The binder covers a mostly helical face of a response regulatory domain-containing protein from Sphingobacteriaceae. Nonpolar and aromatic side chains share this surface with many acidic ones, and an adjoining loop adds exposed backbone.

Target sequence: MTAAKSQKKIAIFDDDDDILAICEYVLSEDGWEVRTFLECDNVVETVEAFSPDVIIMDNWIPKIGGIEATRQLKASAYNQIPVIYFSANRDVKQLAEQAGAETFLAKPFDVELLKQLVNDTVARFG

Starting binder, a 64-residue minibinder: PPPATDGEIERAFDRMREVLRRRGTSARSVERFTRAARAKNGEELKRMPPAEVRAYLERLARKI

Computed backbone of the complex, before any changes:
């Protein structure tokens, strides 16, 4: 007995307010319950409290950075939640692999590709 | 400087969309991004001078 809405929660970690607002709006239009975070200190506690089905993690998020934050998640009880690694660095695939993230998205990003990637990530790894 | 008029705001959105289209952004992405930008900023844009509106929308457009 699984309600579709209970599996459409996404947490987005990025210190760029514009990125967060754009992502929140676009994904909310598609029925996602979105929460956004400007920092990734205590990332495991944050994920525990919200119980997202997918996480977007920016590489440059203060203070510990996206690689360390993702590694903490993958070492925790929440390691099954897929992570989309998010970076303007042209080596974003390599950074995602280093962090242990399931997928990645390069900045700048197309908002329709964002939507598709989020849905595909949950379908493949969720 | 005084806040942008509605016309100045709309011209700034027109410019933003033109920038996106010239880069090859799909019509669907341009439309969805425009809605997101309006929703995020509708009231705040009304408090910004025209030059700030233009600069802000150009900054947003560079993120996609």
């Amino acid at each position: 007995m699984t309600a579709a809405k209970s599996q459409k929660k996404i947490a987005i970690f990025d210190d760029d307010d514009d990125i967060l607002a754009i992502c929140e709006y676009v994904l909310s239009e598609d029925g996602w319950e979105v929460r956004t975070f400007l920092e990734c200190d205590n990332v495991v506690e944050t994920v525990e409290a919200f119980s997202p089905d997918v996480i977007i993690m920016d590489n440059w998020i203060p203070k510990i950075g996206g690689i360390e934050a993702t590694r903490q998640l993958k070492a925790s009880a929440y390691n099954q939640i897929p992570v989309i690694y998010f970076s303007a660095n042209r080596d974003v695939k390599q950074l995602a692999e280093q962090a242990g993230a399931e997928t990645f998205l390069a900045k700048p990003f197309d908002v329709e590709l964002l939507k598709q990637l989020v849905n595909d990530t949950v379908a493949r790894f969720g | 400087p005084p806040p942008a008029t509605d016309g100045e705001i709309e011209r700034a959105f027109d410019r933003m969309r033109e920038v996106l289209r010239r880069r090859g952004t799909s019509a669907r992405s341009v439309e969805r991004f425009t809605r997101a930008a309006r929703a995020k900023n509708g009231e705040e844009l009304k408090r910004m001078p025209p030059a700030e509106v233009r600069a802000y929308l150009e900054r947003l457009a560079r993120k996609i």

Binder helix 2 runs across target residues I22, Y25, V26 and V111 and reaches the acidic E29, D110 and E112. Helix 3 and the binder's C-terminus lie by target D16, D18, I19 and the P108–F109 loop. All structures and binding outcomes here are predictions, with no experimental measurements behind them. Every change is made in the binder.

## Round 1: K40→R/R62→M

K40, on helix 2, forms a salt bridge with target D18 and rests against it and A21. R62, on helix 3, only grazes target P108. Built from the starting design, the variant is predicted to be neither stronger nor weaker, and it is not kept.

R40 preserves the salt bridge and the A21 contact, while M62 stays as peripheral as the arginine. The interface chemistry hardly moves, which probably explains the tie.

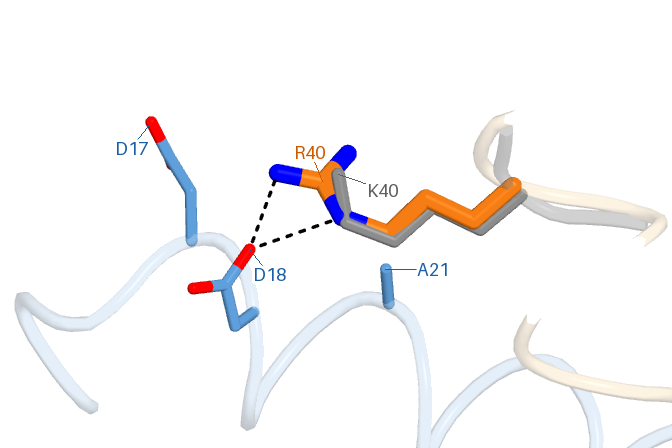
K40→R beside target D17, D18 and A21, with the old side chain in gray, the new one in orange and target residues in blue. Dashes in these pictures mark polar contacts in a single prediction; the discussion ignores those that don't recur across predictions.

## Round 2: K63→M/I64→F

K63 pairs with target D16 and D18, lies along D18 and I19, and makes a backbone hydrogen bond with F109. The terminal I64 brushes target P108, F109 and V111. Modeling suggests that the binder retains its affinity, and the starting design stays.

M63 keeps the packing but gives up the salt bridges and the hydrogen bond. F64 settles against target I19, I22, F109 and V111. Added nonpolar contact may offset the polar losses, though neither change is tested alone.

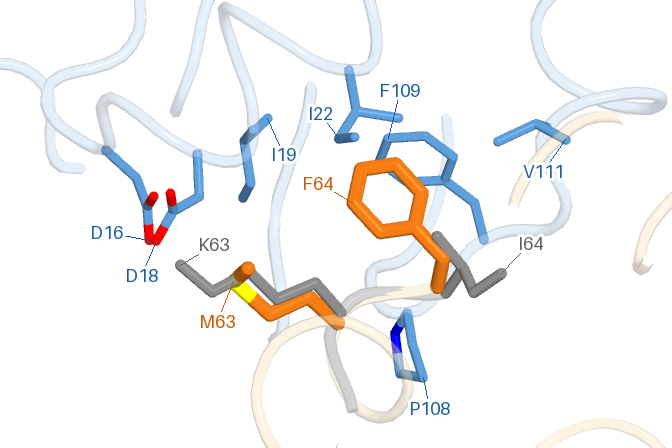
K63→M/I64→F with target D16, D18, I19, I22, P108, F109 and V111.

## Round 3: L60→P/R62→K

L60 leans on target D18 from helix 3, and R62 sits at the edge of P108. With both changes, the binder is expected to hold the target far more loosely, so they are dropped.

No reliable bound structure emerges. Proline is the likelier cause, since it lacks a backbone amide hydrogen and disrupts helices, but the pairing leaves that unproven.

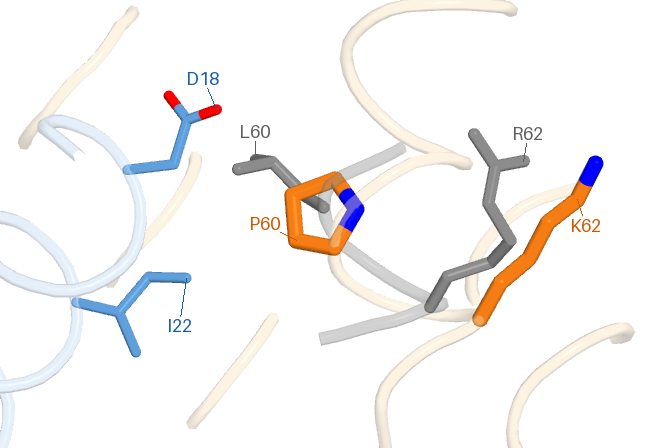
L60→P/R62→K laid onto the earlier design's pose, near target D18 and I22.

## Round 4: I64→E

I64 makes only glancing contact with target P108, F109 and V111. Glutamate here probably gives a much worse binder and is not kept.

The variant has no dependable placement on the target. It adds negative charge beside a nonpolar patch bordered by acids, so even a lightly engaged position may be costly to charge.

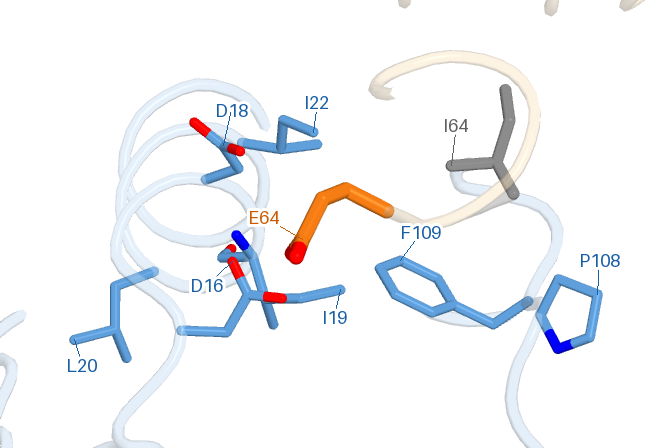
I64→E laid onto the earlier design's pose, among target D16, D18, I19, L20, I22, P108 and F109.

## Round 5: K40→H

K40 touches target A21 and D18 and pairs with the latter's charge. The histidine variant is predicted to be the stronger binder and becomes the best design so far.

H40 hydrogen-bonds to D18 and still touches both residues. Elsewhere, binder R32 gains a hydrogen bond to the backbone of target V26 but leaves V111, and binder R59 loses its salt bridge with D18. A compact ring may fit here better than flexible lysine or arginine, although these mixed contacts do not fully explain the gain.

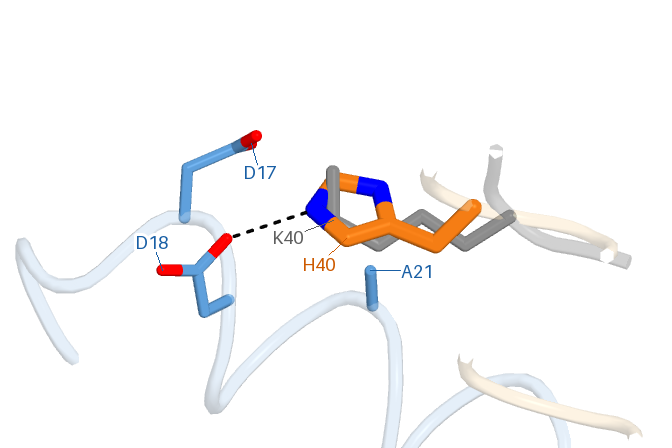
K40→H beside target D17, D18 and A21.

## Round 6: R22→E/I64→V

Binder R22, on helix 1, has no lasting contact with the target, while I64 skims target P108, F109 and D110. Modeling suggests a gain in affinity, and both changes are carried forward.

Binder E22 also stays off the interface, and V64 rests on target F109. Binder R59 regains its salt bridge with D18, while H40 stops packing against D18 and L60 leaves target I22. The smaller valine may seat the terminus better, but an indirect effect of E22 cannot be excluded.

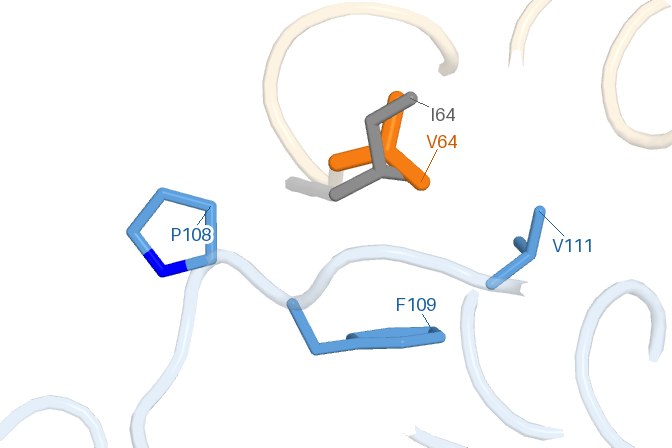
I64→V with target P108, F109 and V111.

## Round 7: A39→S/R59→L

A39, on helix 2, lies against target Y25, and R59 forms its salt bridge with D18 from helix 3. Once these changes are made, the binder is predicted to bind much more loosely, and they are set aside.

No convincing complex is found. Serine brings a polar group to the aromatic ring, and leucine cannot pair with aspartate. Either could be responsible.

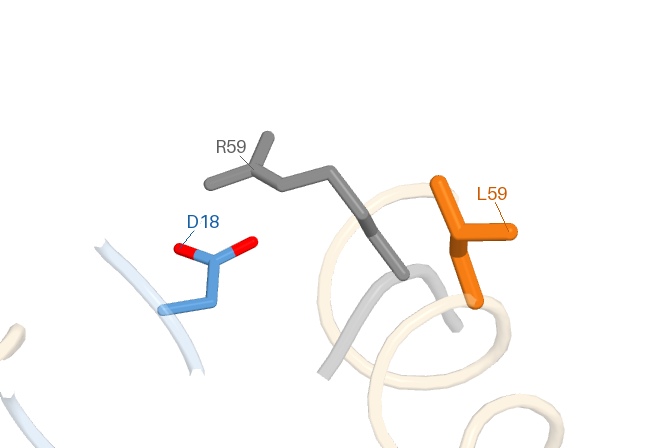
R59→L laid onto the earlier design's pose, opposite target D18.

## Round 8: R59→Y

Here only R59, the salt-bridge partner of target D18, is replaced. The result is probably a far worse binder, and arginine stays.

The binding mode becomes uncertain. Tyrosine, like leucine, removes a positive charge facing an acidic surface. The round 5 design does well without this particular salt bridge, so the overall charge or helix 3 packing may matter more than the pair itself.

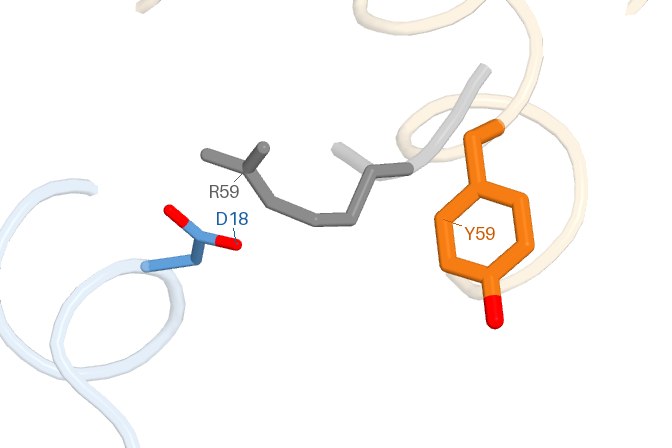
R59→Y laid onto the earlier design's pose, opposite target D18.

## Round 9: A39→L

The methyl group of A39 meets the ring of target Y25. Built from the best design so far, the leucine variant is predicted to be much weaker and is discarded.

It yields no trustworthy bound arrangement. Leucine is nonpolar and favors helices, so the likely trouble is shape: its branched side chain may not fit where helix 2 passes close to Y25.

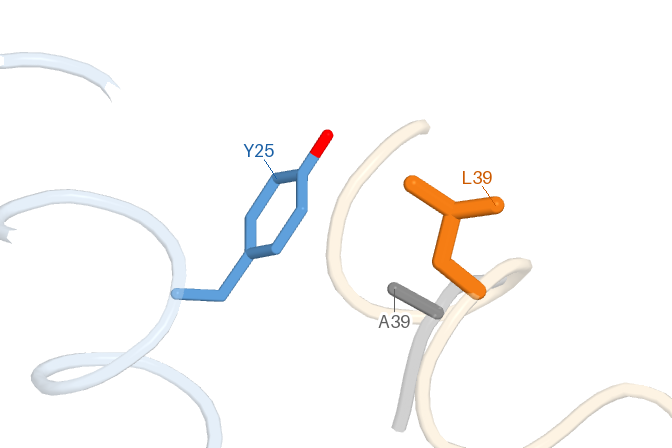
A39→L next to target Y25.

## Round 10: V64→E

V64 ends the binder chain against target F109. Modeling suggests a large loss of affinity upon this change, so valine remains.

As in round 4, the complex cannot be placed with confidence. Seeing this in both backgrounds strengthens the inference that position 64 needs a nonpolar side chain.

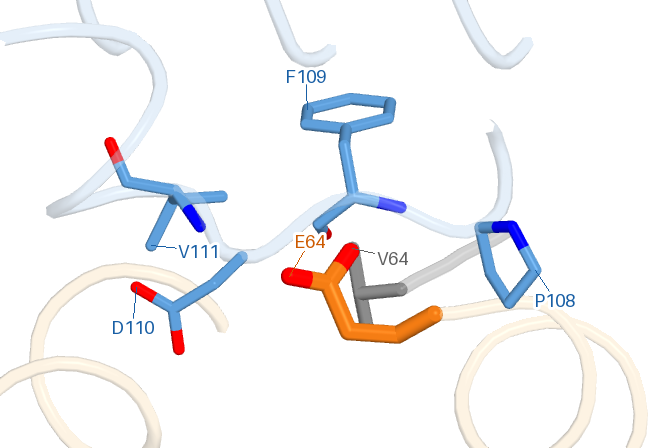
V64→E laid onto the earlier design's pose, near target P108, F109, D110 and V111.

## Round 11: R32→K/H40→Y

R32, on helix 2, lies across target V26, V111 and E112 and forms salt bridges with E29 and E112, close to the like-charged K115. H40 hydrogen-bonds to target D18 and touches A21. The variant is expected to bind far more loosely and is not adopted.

K32 keeps E112 and now touches K115, but loses E29 and both valines. Y40 retains the hydrogen bond and lies against D18 and A21, and binder K63 adds contact with target D16. The visible losses point to position 32, though this pair cannot establish that.

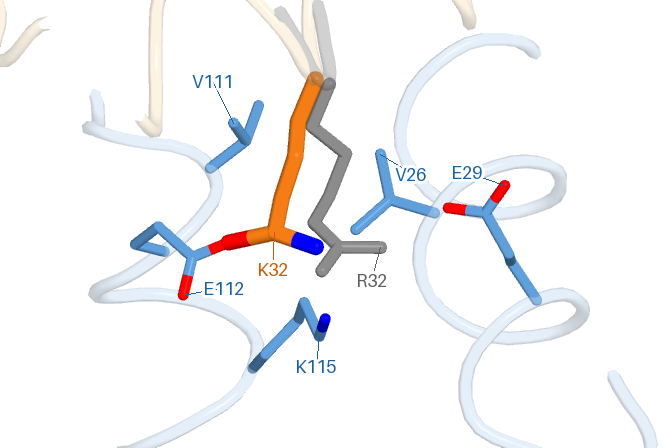
R32→K with target V26, E29, V111, E112 and K115.

## Round 12: R32→F/R62→F

R32 spans target V26 and V111 and the flanking glutamates, whereas R62 hardly reaches target P108. The double phenylalanine variant is probably a much worse binder and is dropped.

There is no reliable complex to inspect. A rigid ring may be too bulky for the space by the valines, but F62 could also be at fault.

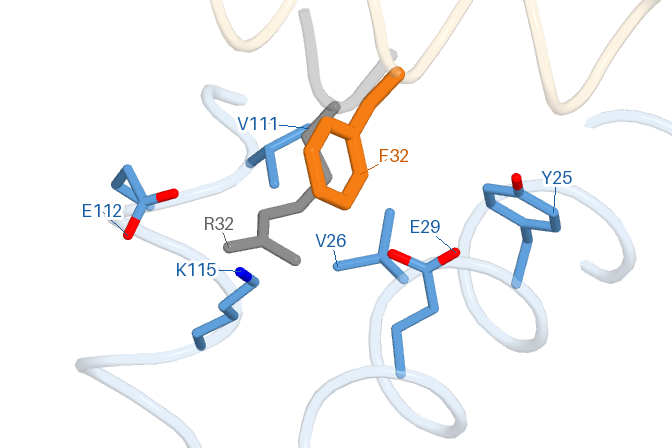
R32→F with target Y25, V26, E29, V111, E112 and K115.

## Round 13: S29→K

Binder S29, on helix 2, hydrogen-bonds to target D110. The lysine variant is predicted to be by far the weaker binder, so serine stays.

No well-defined binding mode remains, despite the acids nearby. The site probably needs a short hydrogen-bonding group at close range, and an opposite charge on a long chain is no substitute.

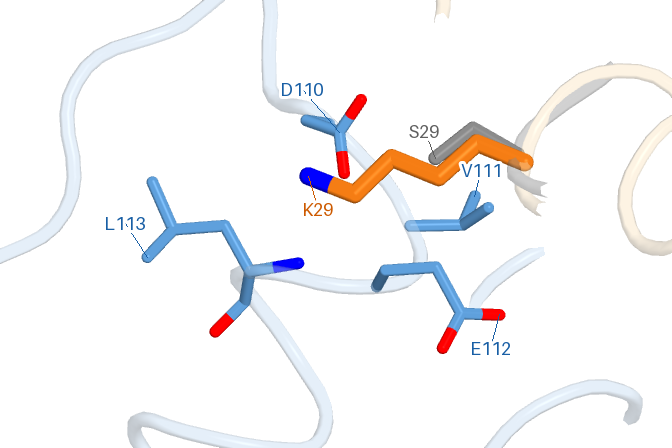
S29→K laid onto the earlier design's pose, near target D110, V111, E112 and L113.

## Round 14: R32→K

This change stands alone, replacing the arginine that covers target V26 and V111 and pairs with E29 and E112. Modeling suggests that the binder loses much of its affinity, and lysine is not kept.

K32 pairs with E29 and touches E112 and K115, while binder L60 regains target I22. Lysine alone thus suffices for a loss like that of round 11, leaving Y40 unjudged. Both lysine variants keep the charge yet abandon the valines, which suggests that covering them matters.

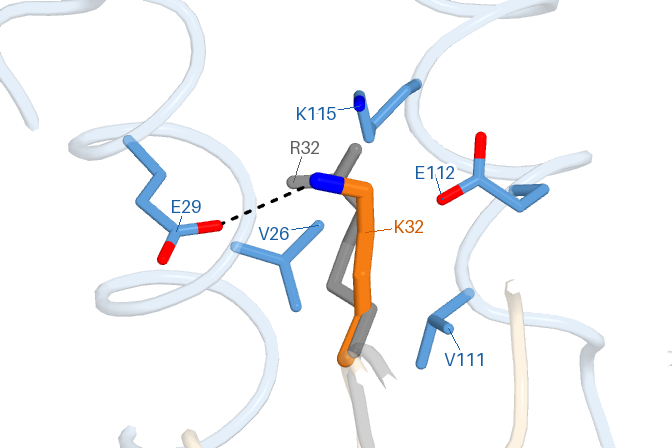
R32→K as a single change, with target V26, E29, V111, E112 and K115.

## Round 15: A36→V/A39→E

A36 sits against target I22 and Y25, and A39 against Y25, both from helix 2. With these changes the binder is expected to bind more loosely, so both alanines stay.

V36 and E39 keep those contacts and binder V64 reaches target I22, but H40 loses its hydrogen bond to target D18. Larger side chains may nudge the helix, or the added acid may be unwelcome. The predicted loss is milder than with L39, so size alone does not describe position 39.

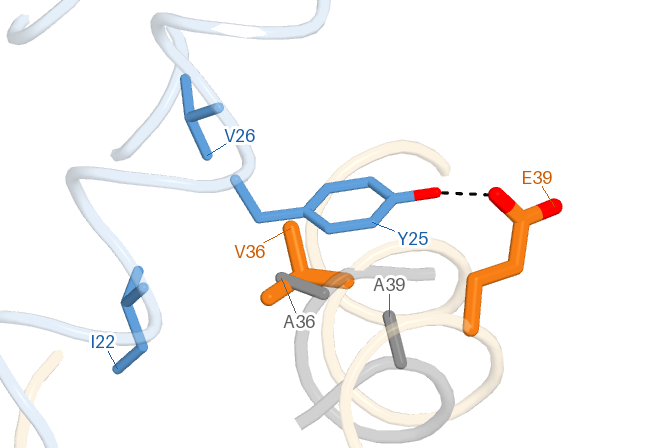
A36→V/A39→E against target I22, Y25 and V26.

## Round 16: D6→E/R32→L

D6, on helix 1, makes no persistent target contact. R32 lies over target V26 and V111, pairs with E29 and E112, and sits near K115. This variant is probably a better binder, and both changes are kept.

E6 stays away from the target. L32 covers both valines, shedding the salt bridges and the like-charge encounter with K115. Together with the lysine results, this suggests that position 32 is mainly a nonpolar site, filled better by leucine than, perhaps, by phenylalanine. A contribution from E6 remains possible.

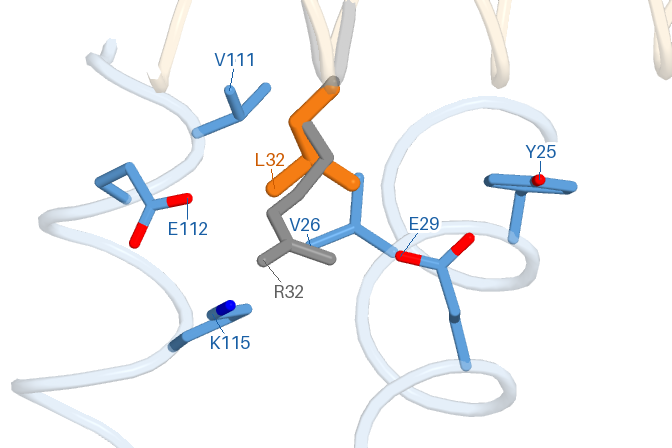
R32→L with target Y25, V26, E29, V111, E112 and K115.

## The resulting design

The best design overall comes from round 16 and carries D6→E/R22→E/R32→L/K40→H/I64→V. It is predicted to bind far better than the starting design, with a confidently modeled interface.

Final sequence: PPPATEGEIERAFDRMREVLRERGTSARSVELFTRAARAHNGEELKRMPPAEVRAYLERLARKV

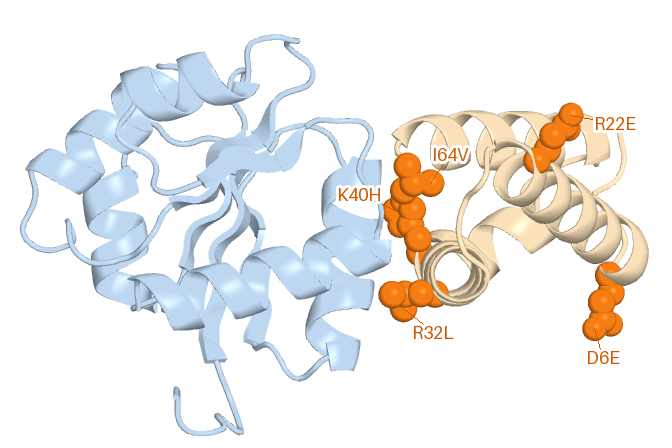
The whole final complex, with the target in pale blue, the binder in pale orange and side chains that differ from the start as orange spheres.

## What this target wants

The predictions favor a close nonpolar fit along helix 2. Binder L32 and F33 cover target I22, V26 and V111, while alanines at 36 and 39 lie against Y25. At the C-terminus, a nonpolar residue such as V64 suits target F109.

Around this core, they favor short hydrogen-bonding side chains, with binder S29 at target D110 and H40 at D18, and a positive charge at binder position 59. Binder R28 and R35 pair with target E112 and E29 but are never varied. On helix 3, L60 touches target D18 and I22, and K63 engages D16 and the F109 backbone, though K63 can be traded away when F64 accompanies the change.

The predictions disfavor glutamate at binder position 64, lysine at 29 or 32, leucine at 39 and tyrosine at 59. Proline at 60 and phenylalanine at 32 are suspect, though seen only in paired changes. Acidic as this surface is, positive charge appears to help only where it fits and leaves the nonpolar patch covered.